The starting design is an antibody Fv that sits across the strands and neighboring loops of its target, a DUF5348 domain-containing protein from Bacillota. All structures and binding effects here are model predictions, and experiments might show otherwise.

Target: MHHVHQLVYCPSSKRWHAYEGENYCCPILAGDVICIRVQDRYFPARVERDTRWYLLIGDDKFVLHPKQKYDTILLF

Starting design: VH: EVQLQQSGAELVKPGSSVKISCKTSGDTFKFSTMNWVKQSHGKSLEWIGNIDLGNGRTRYNQKFKGKATLTVDKSSSTAYIQLNSLTSEDSAVYYCARWIYYAEDGQFGLKVYWGQGTTLTVSS VL: DIVMTQSPASLSASVGDTVTITCRASEFIYNRLTWYQQKQGGSPQLLVYAASNLADAVPSRFSGSGSGTQFSLKINRLQPEDFGTYYCQHFYNHRQAFGGGTKLEIK

Binder residues are marked VH or VL and numbered sequentially along each chain; unmarked residues belong to the target. VH F108 nestles among H2, C35, Y42, I73 and L75, while VH D52 forms a salt bridge with R46. The VL loops cover C26, P27, L29 and F76, with VL R32 pairing with D32.

## Mutant 1: VH G109S

VH G109, in CDR-H3, only grazes L75. With serine there, the mutant is a better predicted binder and becomes the working design.

The serine also just grazes L75, but VH K30 now meets D59, and VH F31 trades P44 and A45 for G58 and a backbone hydrogen bond to R46. Serine may act indirectly, by restricting a flexible loop.

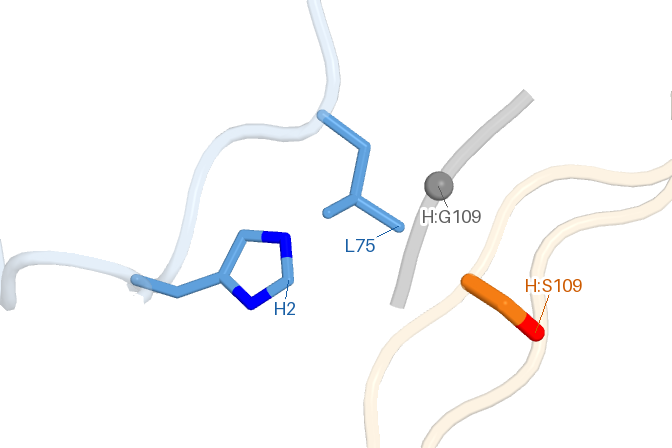
VH G109S near H2 and L75, with the old side chain gray, the new one orange and target residues blue. Only one of the repeated predictions is pictured each time, with dashes for its possible hydrogen bonds; the description keeps to bonds found in a majority of the models.

## Mutant 2: VH F31V

The working design rests VH F31 against R46 and G58. Valine is predicted to destabilize the complex.

It keeps G58 but loses both packing and hydrogen bonding with R46, probably because it lacks the ring's reach.

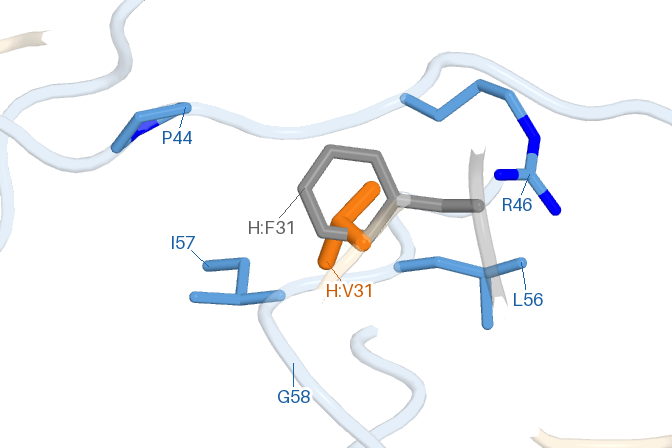
VH F31V beside P44, R46 and G58.

## Mutant 3: VH N55S + VL Y30F

VH N55 brushes R46, and VL Y30 lies on C26 and P27. This pair is expected to make a much weaker binder.

The serine has no stable contact, and the phenylalanine retains only P27. The tyrosine hydroxyl may help seat CDR-L1, though neither change is tested alone.

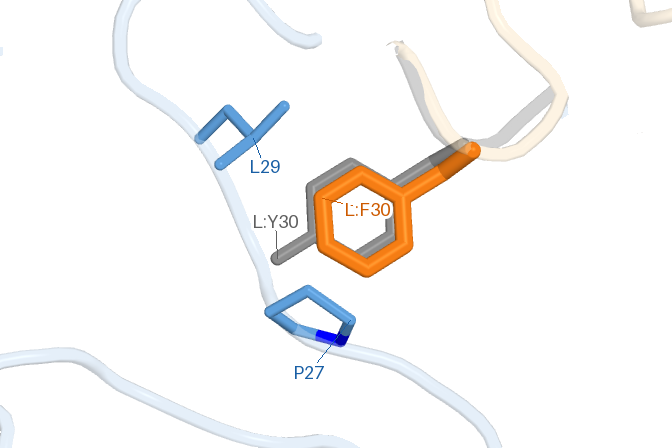
VL Y30F near P27 and L29, with the old binder overlaid on the new pose.

## Mutant 4: VH Y101M

VH Y101 covers V33 and L75. With methionine, the modelled interface deteriorates.

The same residues are touched, so contacts don't explain the loss. A rigid ring may suit this nonpolar patch better than a flexible chain.

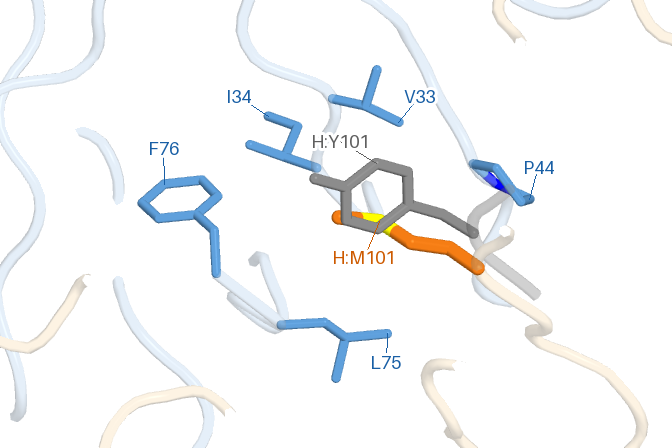
VH Y101M among V33, P44 and L75.

## Mutant 5: VH N55T + VL Y49R

VH N55 skims R46, while the framework residue VL Y49 hydrogen-bonds to H2 and leans on L75. Predicted binding is about the same, and neither change is kept.

The threonine makes no lasting contact, the arginine hydrogen-bonds to the F76 backbone, and the pose shifts. Gains and losses seem to cancel.

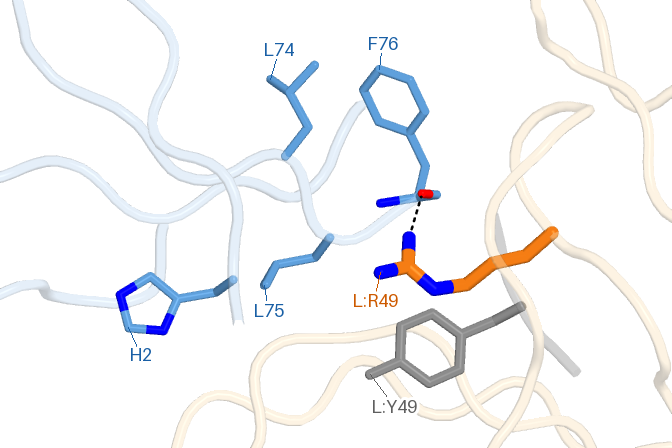
VL Y49R beside H2, L75 and F76.

## Mutant 6: VL R32N

Besides its salt bridge with D32, VL R32 hydrogen-bonds to the P27 backbone and lies against L29 and F76. The asparagine mutant is far less likely to bind, by the model.

It cannot be placed reliably on the target. Short, neutral asparagine presumably cannot span these partners or complement D32.

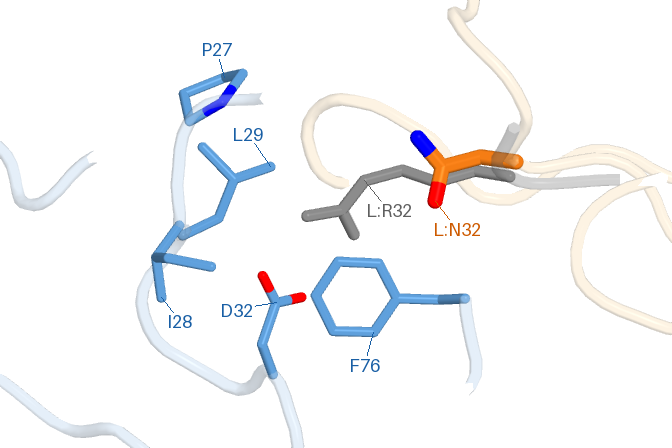
VL R32N overlaid on the earlier pose, near P27, L29, D32 and F76.

## Mutant 7: VH F108I

VH F108 occupies the patch formed by H2, C35, Y42, I73 and L75. Isoleucine gives a much poorer predicted binder.

It keeps C35, I73 and L75 and makes a backbone hydrogen bond to H2, but no longer packs against H2 or Y42. The site appears to need ring shape as well as hydrophobicity.

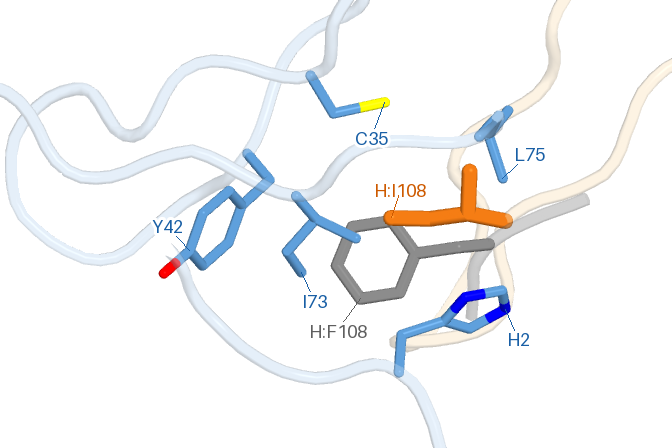
VH F108I amid H2, C35, Y42, I73 and L75.

## Mutant 8: VH F31V + VH G106D + VL H94E

VH F31 contacts R46 and G58, VH G106 has no consistent partner, and VL H94 touches A30 and hydrogen-bonds to its backbone. The modelled interface holds level, so the working design stands.

The valine and aspartate make only glancing contacts, and the glutamate stays on A30 without the hydrogen bond. Since VH F31V alone is unfavorable, one or both companions probably compensate.

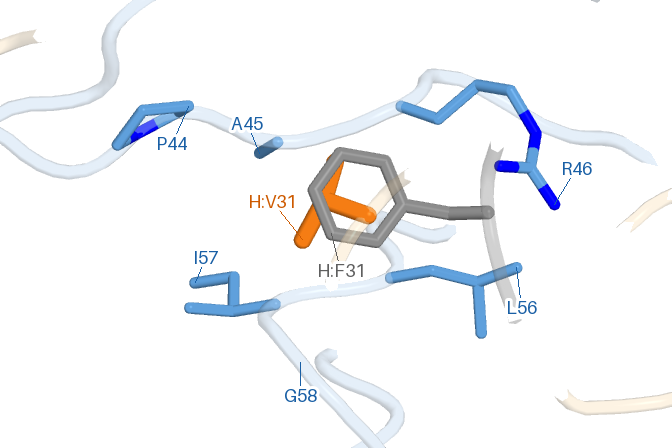
VH F31V near P44, R46 and G58.

## Mutant 9: VH R57K + VH A103I + VH F108M

VH R57 forms a salt bridge with E48, and VH A103 touches C35, Y42 and P44, adjoining the patch under VH F108. Together, the changes are predicted to destabilize the complex severely.

The pose shifts: lysine loses the salt bridge, isoleucine loses P44, and methionine leaves H2 and Y42 for V33, I34 and L74. This fits a need for the ring at VH 108, but any of the changes could contribute.

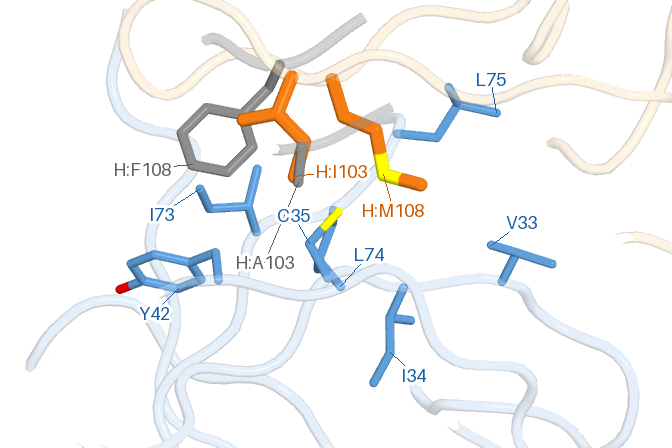
VH A103I + VH F108M around V33, C35, Y42 and L75.

## Mutant 10: VH S32N + VL Y49I

VH S32 just reaches R46, while VL Y49 engages H2 and L75. The mutant is expected to be a weaker binder.

Neither replacement holds a contact, and the pose moves. Unlike tyrosine or arginine, isoleucine offers no side-chain hydrogen bond at VL 49, which may be part of the cost.

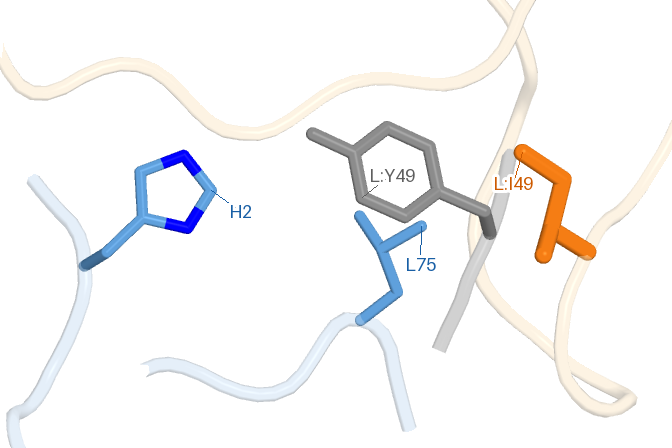
VL Y49I beside H2 and L75.

## Mutant 11: VH R57G + VH Y101D + VL Y30H

VH R57 pairs with E48, VH Y101 covers V33 and L75, and VL Y30 meets C26 and P27. By the model, binding becomes far less likely.

No trustworthy pose emerges. Removing a salt bridge and putting a charge on a nonpolar patch are both plausible causes, but the changes cannot be separated.

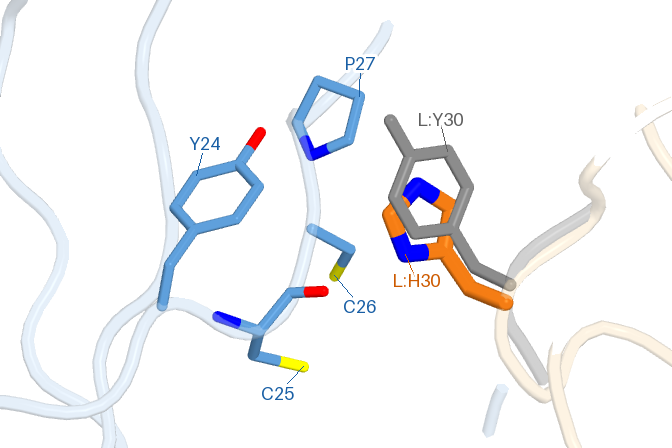
VL Y30H overlaid on the earlier pose, near Y24, C25, C26 and P27.

## Mutant 12: VL N31K + VL Y92F

VL N31 lightly touches F76, and VL Y92 rests on L29. The modelled interface improves, and both changes enter the working design.

Local contacts are unchanged, leaving the gain unexplained. Farther away, VH K30 picks up G58 as VH F31 exchanges it for P44.

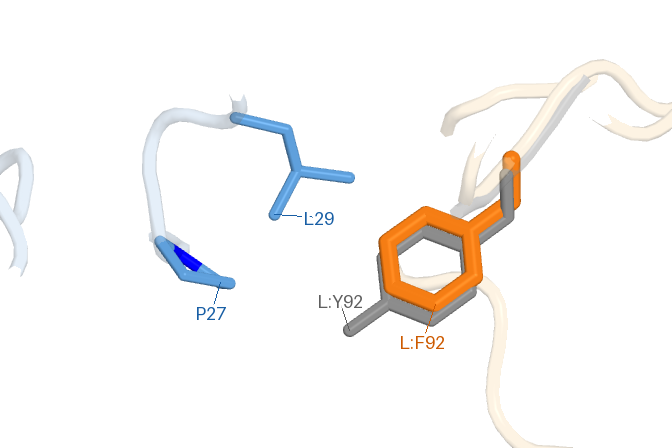
VL Y92F beside P27 and L29.

## Mutant 13: VL R32H + VL F91Y + VL H94R

VL R32 links P27, D32 and F76, VL F91 sits against F76, and VL H94 brushes A30. The result is a far poorer predicted binder.

In a shifted pose, the histidine and tyrosine gather around F76, while VL R94 takes over the bonds to P27 and D32. Supplying those bonds from another loop may pull the remaining interface out of register.

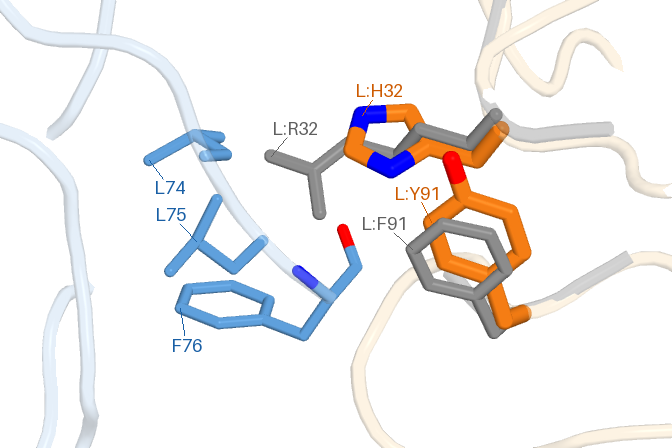
VL R32H + VL F91Y near L74, L75 and F76, with the old binder overlaid on the new pose.

## Mutant 14: VH K30T

VH K30 lies against G58. Threonine leaves predicted binding essentially unchanged and is not adopted here.

It only grazes D59, while VH F31 returns to G58, suggesting that the lysine's contact is dispensable.

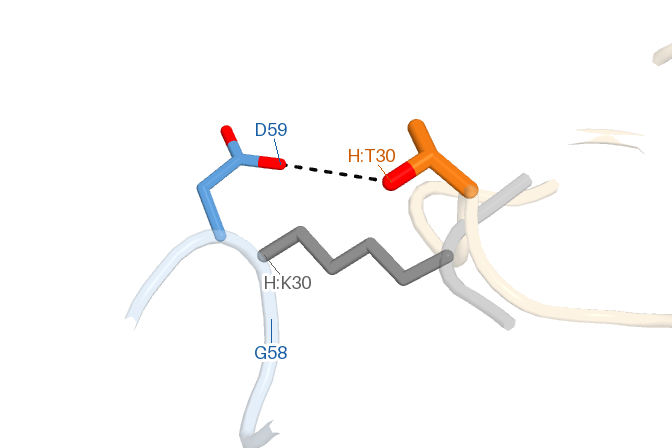
VH K30T near G58 and D59.

## Mutant 15: VH K30T + VL F92Y + VL H94P

VH K30 touches G58, VL F92 rests on L29, and VL H94 skims A30. This combination is predicted to stabilize the complex and is carried forward.

The restored tyrosine keeps L29, while threonine and proline have no stable partners. Elsewhere, VH T33 meets R46 as VH F31 leaves it, and VH R59 gains a salt bridge with E48. Proline may stiffen CDR-L3 usefully, but its effect is not isolated.

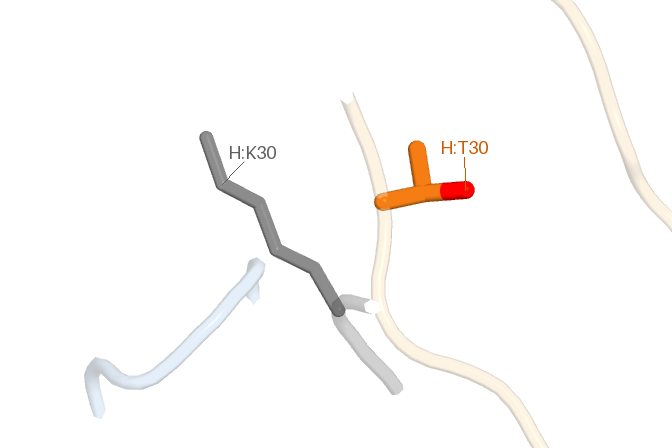
VH K30T, with the old binder overlaid on the new pose.

## What this target wants

Mutant 15 is the best design overall and is expected to be a much stronger binder than the start. Its net changes are VH K30T + VH G109S + VL N31K + VL H94P.

Its sequence: VH: EVQLQQSGAELVKPGSSVKISCKTSGDTFTFSTMNWVKQSHGKSLEWIGNIDLGNGRTRYNQKFKGKATLTVDKSSSTAYIQLNSLTSEDSAVYYCARWIYYAEDGQFSLKVYWGQGTTLTVSS VL: DIVMTQSPASLSASVGDTVTITCRASEFIYKRLTWYQQKQGGSPQLLVYAASNLADAVPSRFSGSGSGTQFSLKINRLQPEDFGTYYCQHFYNPRQAFGGGTKLEIK

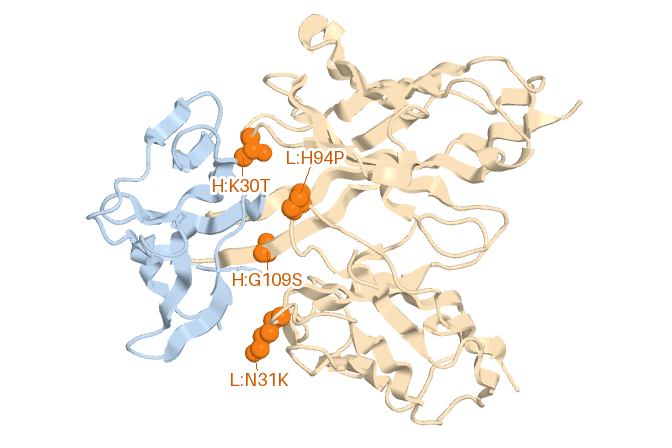
The final complex, with the target pale blue, the binder pale orange and side chains that differ from the start as orange spheres.

The predictions favor aromatic rings on the target's nonpolar surfaces: VH F108 around C35, Y42 and I73, and VH Y101 over V33 and L75. Phenylalanine also beats valine at VH 31. Less directly, combined changes support keeping tyrosines at VL 30 and VL 49 and a small residue at VH 103.

Charge pairing completes the modelled interface. VL R32 meets D32 and the P27 backbone, VH D52 meets R46, and VH R57 and VH R59 meet E48.

The predictions argue against shortening VL R32 or replacing the central rings, even with other hydrophobic side chains. The predicted gains come mainly from loop positions with little direct contact, while those anchors stay intact.